# Design review: an antibody Fv against a PucR family regulator

The target was a PucR family transcriptional regulator from Streptomyces, possibly a single domain of it.

Target sequence: MSPIVPSLPPHLVQLGFDYVLAVEAGDDATVARLAPEVEQLPGLLPGIAELIVFPVTALSDDTDPCADSFVLDEVGVIYLMAIREWATHAPAAAAPGIARTVAHFVGQVLADAPTDVVRALQALRDERVARARSVVENVVALHR

Starting Fv: VH: QVQLQESGPGLVKPSETLSLTCTVSGFSIRFYELHWVRQAPGKGLEWLGVISHNGKTNYNTPFTSRLTISVDTSKNQFSLKLSSVTAADTAVYYCARDRAKAFDHWGQGTLVTVSS VL: EIVLTQSPDFQSVTPKEKVTITCRASQSVQFLLHWYQQKPDQSPKLLIKHYRQLESGIPSRFSGSGSGTDFTLTINSLEAEDAATYYCQQNYDNLVTFGQGTKLEIK

Structure prediction before any mutation:
Amino acid sequence: MSPIVPSLPPHLVQLGFDYVLAVEAGDDATVARLAPEVEQLPGLLPGIAELIVFPVTALSDDTDPCADSFVLDEVGVIYLMAIREWATHAPAAAAPGIARTVAHFVGQVLADAPTDVVRALQALRDERVARARSVVENVVALHR
Amino acid sequence: QVQLQESGPGLVKPSETLSLTCTVSGFSIRFYELHWVRQAPGKGLEWLGVISHNGKTNYNTPFTSRLTISVDTSKNQFSLKLSSVTAADTAVYYCARDRAKAFDHWGQGTLVTVSS
Amino acid sequence: EIVLTQSPDFQSVTPKEKVTITCRASQSVQFLLHWYQQKPDQSPKLLIKHYRQLESGIPSRFSGSGSGTDFTLTINSLEAEDAATYYCQQNYDNLVTFGQGTKLEIK
Repeated sequence: MSPIVPSLPPHLVQLGFDYVLAVEAGDDATVARLAPEVEQLPGLLPGIAELIVFPVTALSDDTDPCADSFVLDEVGVIYLMAIREWATHAPAAAAPGIARTVAHFVGQVLADAPTDVVRALQALRDERVARARSVVENVVALHR
Repeated sequence: QVQLQESGPGLVKPSETLSLTCTVSGFSIRFYELHWVRQAPGKGLEWLGVISHNGKTNYNTPFTSRLTISVDTSKNQFSLKLSSVTAADTAVYYCARDRAKAFDHWGQGTLVTVSS
Repeated sequence: EIVLTQSPDFQSVTPKEKVTITCRASQSVQFLLHWYQQKPDQSPKLLIKHYRQLESGIPSRFSGSGSGTDFTLTINSLEAEDAATYYCQQNYDNLVTFGQGTKLEIK
């Protein structure tokens, strides 16, 4: 399975996941605090969604996928297209709804019963931030 | 192991119908969109059309009057017919599988020459 | 019709160097931009799907980036076997199109 290379710098990966986490946890104070920066970046939450969804589709790669794996691949693409259209064309106030929809995907698709969605999002955030930092470190090394 | 293989006559006379078959193995044709793409000698890739798993087709604009794509699910095959061919239709013809909007597997291609 | 314009058309490169190929779409294709490699007398081979996701079995020296209308394929340390023609492709609006291709040769 090929690794996913984040399109976002590490601090934006952190920001986007922290926002999704705050929305899922019902942490209104944190949502309000992060909202101004998140709202200025309409590509942010779609980018977070890509970091969550693409690895799921990659897990069924190159083999003889069952019907469930095939449906997940095709629905995953449609889901990401819809998220990006939504983020691009809706008012900035739509950001909590988009974040909630991203958290919902984690809860319905990635979780076995009874997985805590917040814990799953935290693990995803930590892993994706670490991957984004690794990409930056490799670019710096190549330019030395 | 996913495979696609084009077959058909390598030589077609002008004004006749070019007819090709793509035979697939390692996956069920019913679950995937399947495409035809061609490449004239020394040129780039040109998309011809697609057939969806429900039998619906969509063709590239220049080919809408001449192109027919069909499927035979019992044989795990889909086919291309291009009518009224000219020398401009000389190309290598590829079939390809669409997975999540990317063409993840291609046939090896078959050269079709349109010549008197 | 969505037109994809690649740059450059041709590049002669030294092994171990970094190569960058661009693809510019006439309108947004979101993330539905893919890269293919075609060696002489071979079929195209999927390298990168969804503009940045590396296909299974493709070396990690290949990477993709971009968004919307501007996309980049990067080969970080070119190998001799990477001499090929590279195509971008969009499949956003159900009328699939390809870029005109970029041919890479080894010096």

The site combined hydrophobic helix residues (F54, F70, V77, L80, M81), acidic ones (E50, D73, E74, E85) and loops, including I4 to S7. Binder residues are marked VH or VL, and unmarked residues belong to the target. Numbering is sequential along each chain. All structures and effects on binding were computed rather than measured.

## Round 1

VH F31S + VH K101R + VL R52Y was applied to the starting design. VH F31 had rested on F70, and VH K101 had grazed V77. VL R52 had contacted F54, hydrogen-bonded to the V5 backbone and paired with E50.

Predicted binding was stronger, and the mutations were kept. In a shifted pose, VH S31 hydrogen-bonded to the C66 and A67 backbones, while VH R101 formed a salt bridge with E74 and lay against V77. VL Y52 spread across V5 to S7, E50, L51 and F54. Arginine's reach and tyrosine's broad ring may both have helped.

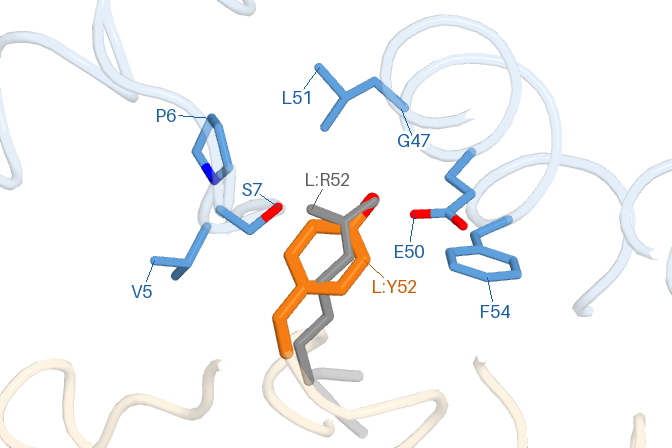
VL R52Y is shown near V5, E50 and F54, with the old side chain gray, the new one orange and target residues blue. Only one of the repeated predictions is pictured each time, with dashes for its possible hydrogen bonds; only those that persist from model to model count as bonds in the text.

## Round 2

VH R101K + VL Q53R + VL E55A + VL L95T altered the partner of E74 and a glutamine lying against I4 and F54. VL E55 had only brushed S2, and VL L95 had no stable contact.

The predicted effect was negative. The pose moved, and although VL R53 hydrogen-bonded to T57 and the F54 backbone, the E74 salt bridge and the hydrogen bonds from VH S31 disappeared. Lysine seemed a poor substitute for arginine despite its charge.

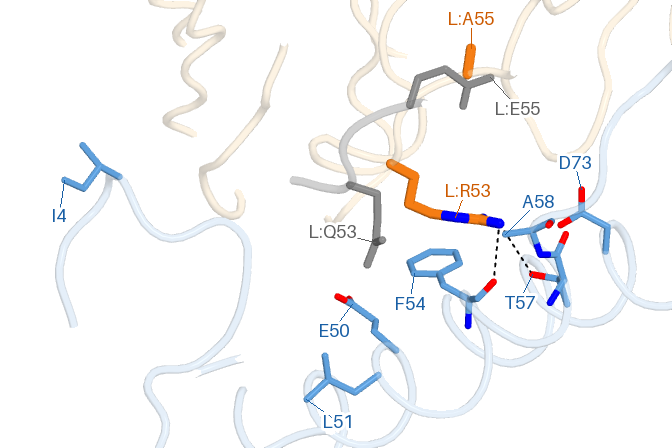
VL Q53R + VL E55A is shown with I4, F54, T57 and A58.

## Round 3

VH Y32I + VL Y52A replaced two tyrosines, the first lacking any steady contact and the second covering the N-terminal loop, E50, L51 and F54.

This became the best design so far, with stronger predicted binding. VH I32, VH R97 and VH R99 gathered against F70, while VL A52 hardly reached V5. Better packing around F70 may have outweighed the lost VL contacts.

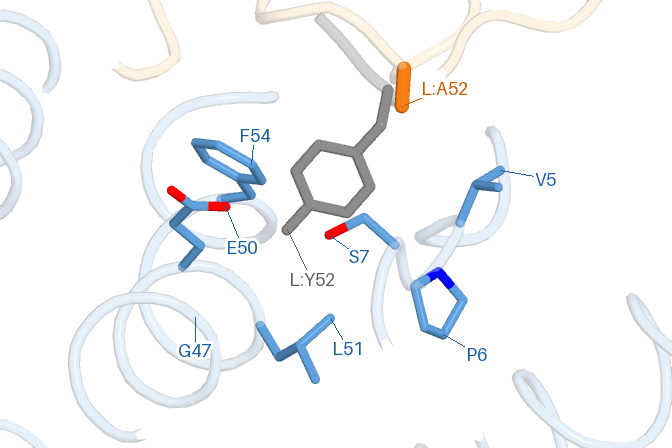
VL Y52A is shown with V5, P6, L51 and F54.

## Round 4

Next came VH S28W + VH R99N + VH A100R + VL F31E. VH R99 had formed salt bridges with D62 and D73, and VL F31 had nestled among F54, V77, L80 and M81. The other two made little or no contact.

Predicted binding was far weaker, and no reliable pose emerged. Removing salt bridges and putting a charge into a hydrophobic patch were both plausible causes.

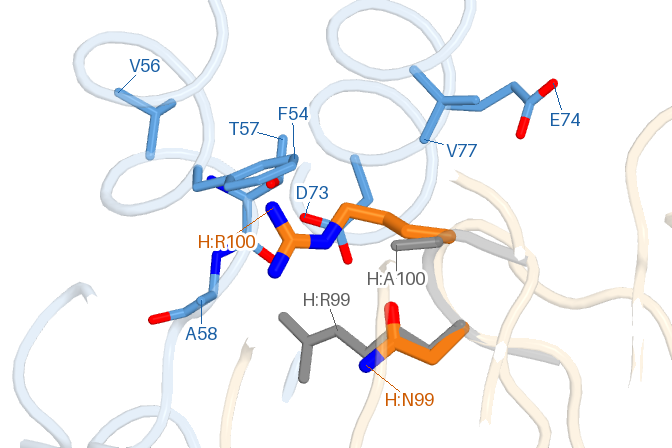
VH R99N + VH A100R is overlaid on the earlier pose near D73, E74 and V77.

## Round 5

VH S31V + VH R99E + VL F31N + VL A52Y changed the same arginine and phenylalanine, plus residues beside A67 and V5.

The predicted effect was strongly negative, leaving the pose uncertain. Glutamate would probably repel D62 and D73, and asparagine could hardly replace a hydrophobic ring.

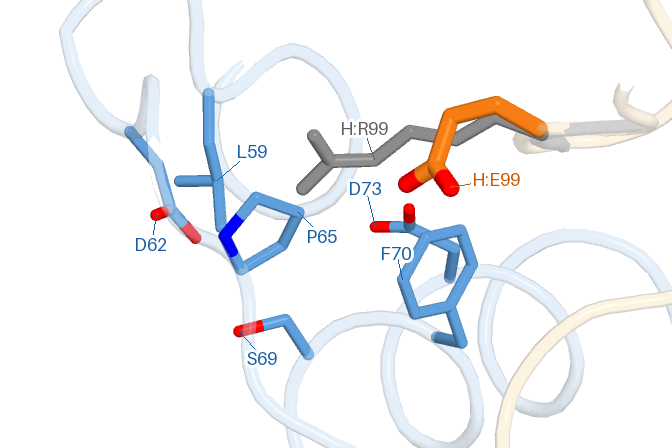
VH R99E is overlaid on the earlier pose near D62, F70 and D73.

## Round 6

In VL Q53V + VL L95P, the glutamine had touched F54 and hydrogen-bonded to the V5 backbone, while the leucine had no lasting contact.

Predicted binding weakened. VL V53 kept the F54 contact without the hydrogen bond, and VL P95 stayed off the target. Either the lost bond or proline's constraint on its loop could have been responsible.

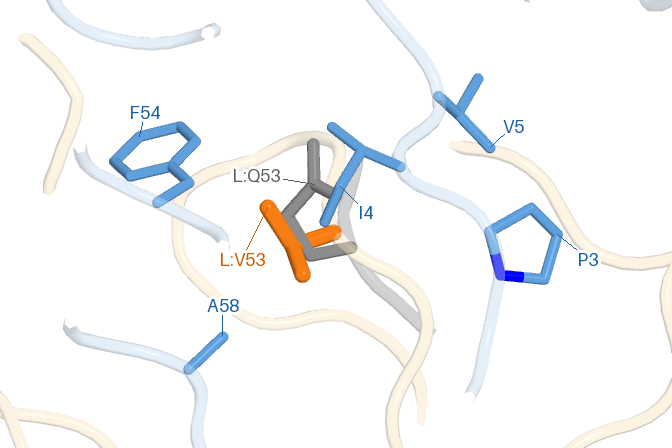
VL Q53V is shown with I4, V5 and F54.

## Round 7

Before VH S31M + VH A100S + VL Y92F, VH S31 had touched A67 and VH A100 had skimmed D73 and V77. VL Y92 had leaned on M81 and hydrogen-bonded to E85.

The result was much weaker predicted binding. VH M31 added V71, VH S100 remained peripheral, and VL F92 kept M81 but lost E85. VL Q30 and VL Q53 also lost hydrogen bonds to the target backbone. These losses may have mattered collectively, since the E85 bond had also vanished in the favorable round 1.

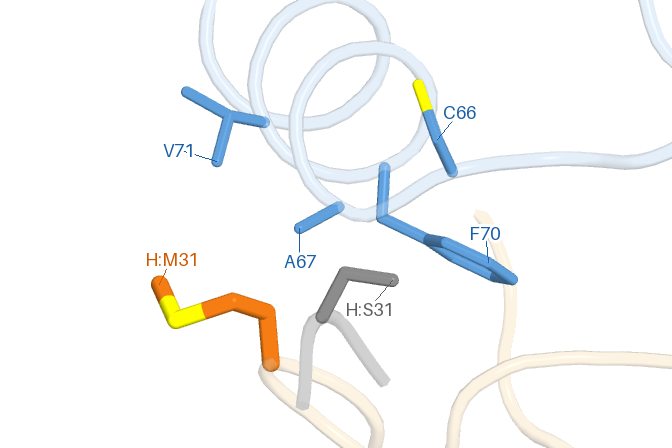
VH S31M is shown with A67, F70 and V71.

## Round 8

VH R101D + VL Y51N + VL E55N replaced the arginine paired with E74, a tyrosine hydrogen-bonded to S7 and E50, and a glutamate with no steady partner.

Predicted binding was far weaker, with no dependable pose. Aspartate facing E74 was probably repulsive, and VL N51 may have been too short to keep the tyrosine's bonds.

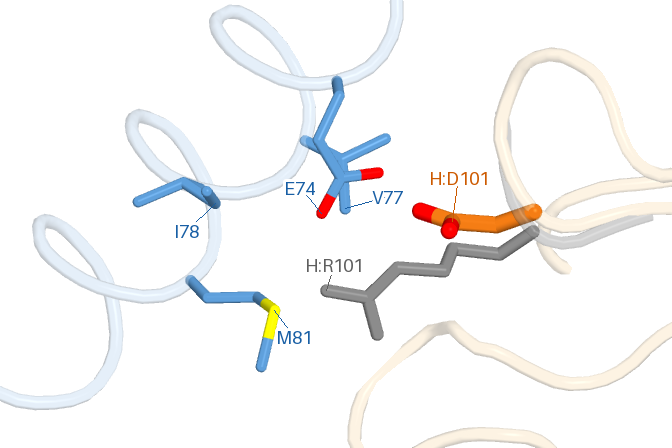
VH R101D is overlaid on the earlier pose near E74 and V77.

## Round 9

VH S31G + VH R99Q + VL L32N involved, respectively, the A67 contact, the salt bridges to D62 and D73, and packing against V77 and M81.

A large negative effect was predicted, and the Fv could not be placed reliably. Neutral, polar amides likely supplied neither the charge nor the hydrophobic surface these patches favored.

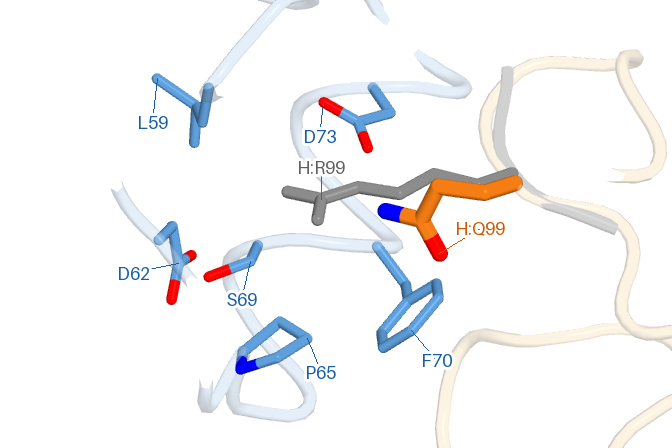
VH R99Q is overlaid on the earlier pose near D62, F70 and D73.

## Round 10

VH R30S + VL A52Y + VL Q53V + VL N91G was built on the round 3 design, still the best design so far. VL A52 had grazed V5, and VL Q53 had engaged F54 and the V5 backbone. The other two had no stable contacts.

The predicted effect was positive, and all four mutations were carried forward. VL Y52 covered I4, P6, S7, L51 and F54, with VL V53 also against F54, although VL Y51 let go of S7. The restored aromatic packing may have compensated for lost hydrogen bonds. VH S30 and VL G91 remained off the target but could have acted indirectly.

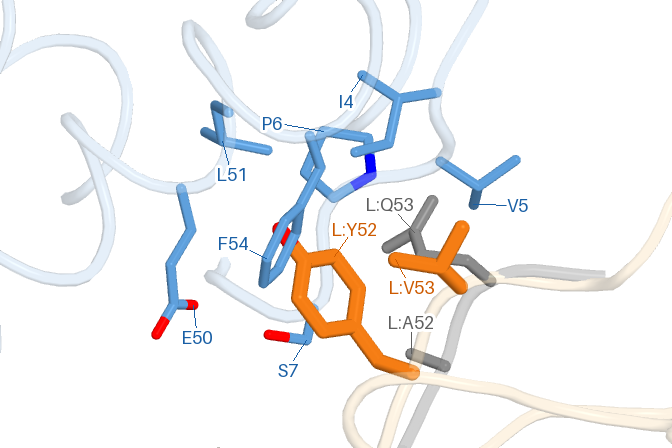
VL A52Y + VL Q53V is shown with I4, P6, L51 and F54.

## Round 11

VH R99L + VH R101E + VL Q30G exchanged the arginines paired with D73 and E74, along with a glutamine that touched R84 and hydrogen-bonded to the M81 backbone.

Predicted binding became much weaker, and the pose was unresolved. Losing both positive charges while adding a negative one probably mismatched the acidic helix.

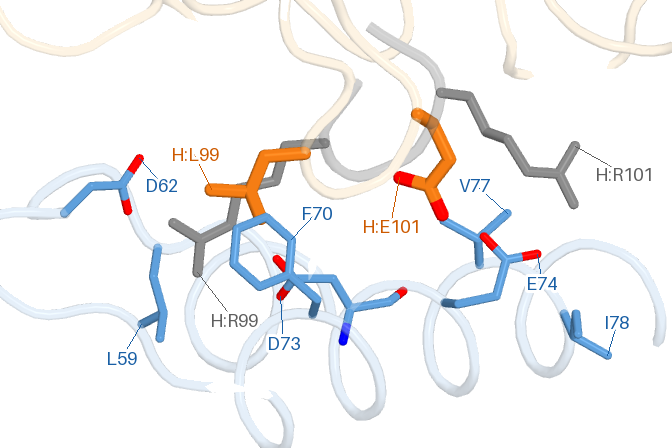
VH R99L + VH R101E is overlaid on the earlier pose near F70, D73 and E74.

## Round 12

In VH S31M + VH R99H + VL Y52H, the serine had contacted A67 and F70, the arginine F70 and D73, and the tyrosine the N-terminal loop, L51 and F54.

Weaker binding was predicted. VH M31 touched only A67, VH H99 offered D73 a hydrogen bond instead of a salt bridge, and VL H52 reached just V5 and F54. Reduced charge pairing and narrower packing were likely contributors.

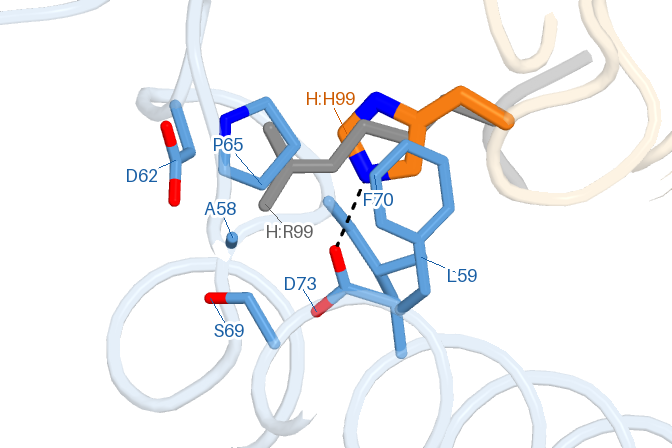
VH R99H is shown with P65, F70 and D73.

## Round 13

VH S30R + VH I32L + VH R101K + VL G91N changed the isoleucine on F70, the arginine on E74 and V77, and two residues without steady contacts.

The predicted effect was negative. VH L32 lost F70, VH K101 only skimmed E74 and V77, and the other two stayed clear. Side-chain shape appeared to matter even in these conservative swaps.

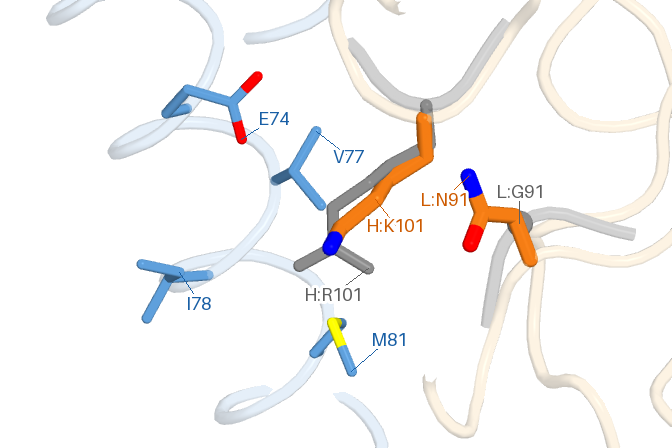
VH R101K + VL G91N is shown with E74, V77 and M81.

## Round 14

VH S31R + VL S56R replaced one serine lying against A67 and F70 and another with no regular contact.

Predicted binding was essentially unchanged, and the mutations were not kept. VH R31 met A67 and V71, while VL R56 brushed S2, D61 and T63. Neither formed a salt bridge, which may explain why the extra charge added little.

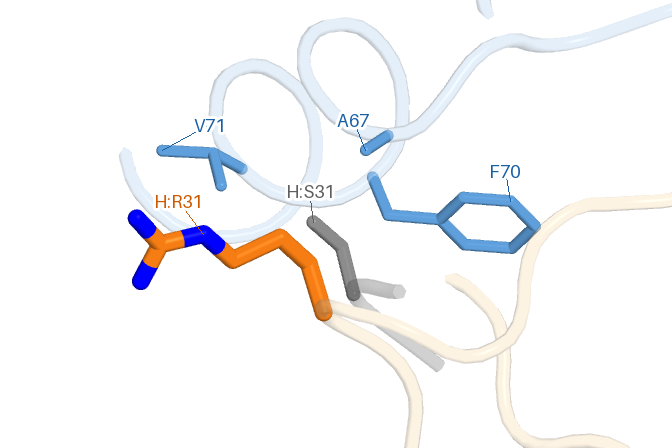
VH S31R is shown with A67, F70 and V71.

## Round 15

VH R97A + VH R101Y + VL F31Y altered an arginine against F70, the partner of E74, and the ring among F54, V77, L80 and M81.

The predicted effect was sharply negative, without a trustworthy pose. Losing the arginine contacts or burying a hydroxyl could each have contributed.

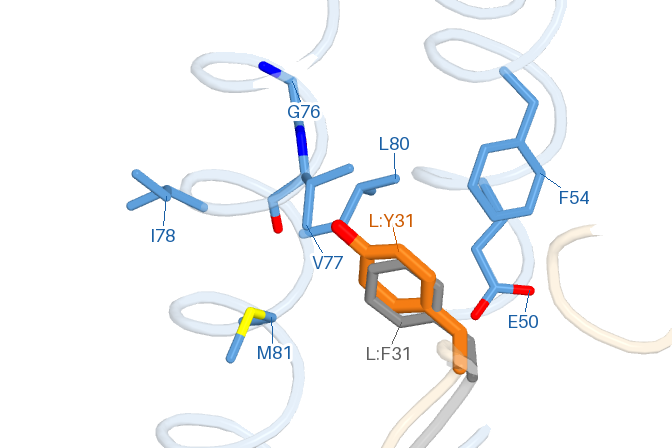
VL F31Y is overlaid on the earlier pose near F54, V77, L80 and M81.

## The final design and what the target favors

The round 10 design was the best overall, carrying VH R30S + VH F31S + VH Y32I + VH K101R + VL R52Y + VL Q53V + VL N91G. Its predicted binding was far stronger than the starting design's, with moderate confidence in the modelled interface.

Final Fv: VH: QVQLQESGPGLVKPSETLSLTCTVSGFSISSIELHWVRQAPGKGLEWLGVISHNGKTNYNTPFTSRLTISVDTSKNQFSLKLSSVTAADTAVYYCARDRARAFDHWGQGTLVTVSS VL: EIVLTQSPDFQSVTPKEKVTITCRASQSVQFLLHWYQQKPDQSPKLLIKHYYVLESGIPSRFSGSGSGTDFTLTINSLEAEDAATYYCQQGYDNLVTFGQGTKLEIK

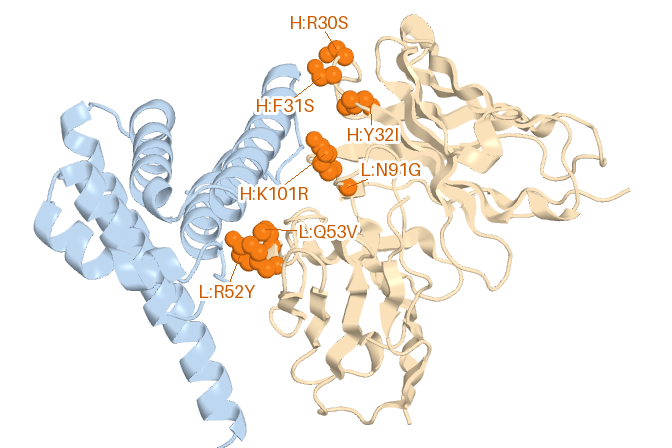
The final complex is shown with the target pale blue, the binder pale orange and side chains that differ from the start as orange spheres.

Because mutations always came in groups, individual preferences remained inferences. The predictions favored arginines at VH 99 and VH 101, facing D73 and E74, and isoleucine at VH 32 against F70. They also favored hydrophobic VL F31 and VL L32 over V77 and M81, flanked by VL Q30 and VL Y92, with VL Y51 bonded to E50. Tyrosine at VL 52 suited the surface between the N-terminal loop and F54, although alanine was tolerated.

The predictions argued against acidic or neutral replacements for those two arginines, even lysine at VH 101, and against polar side chains at VL 31 and VL 32.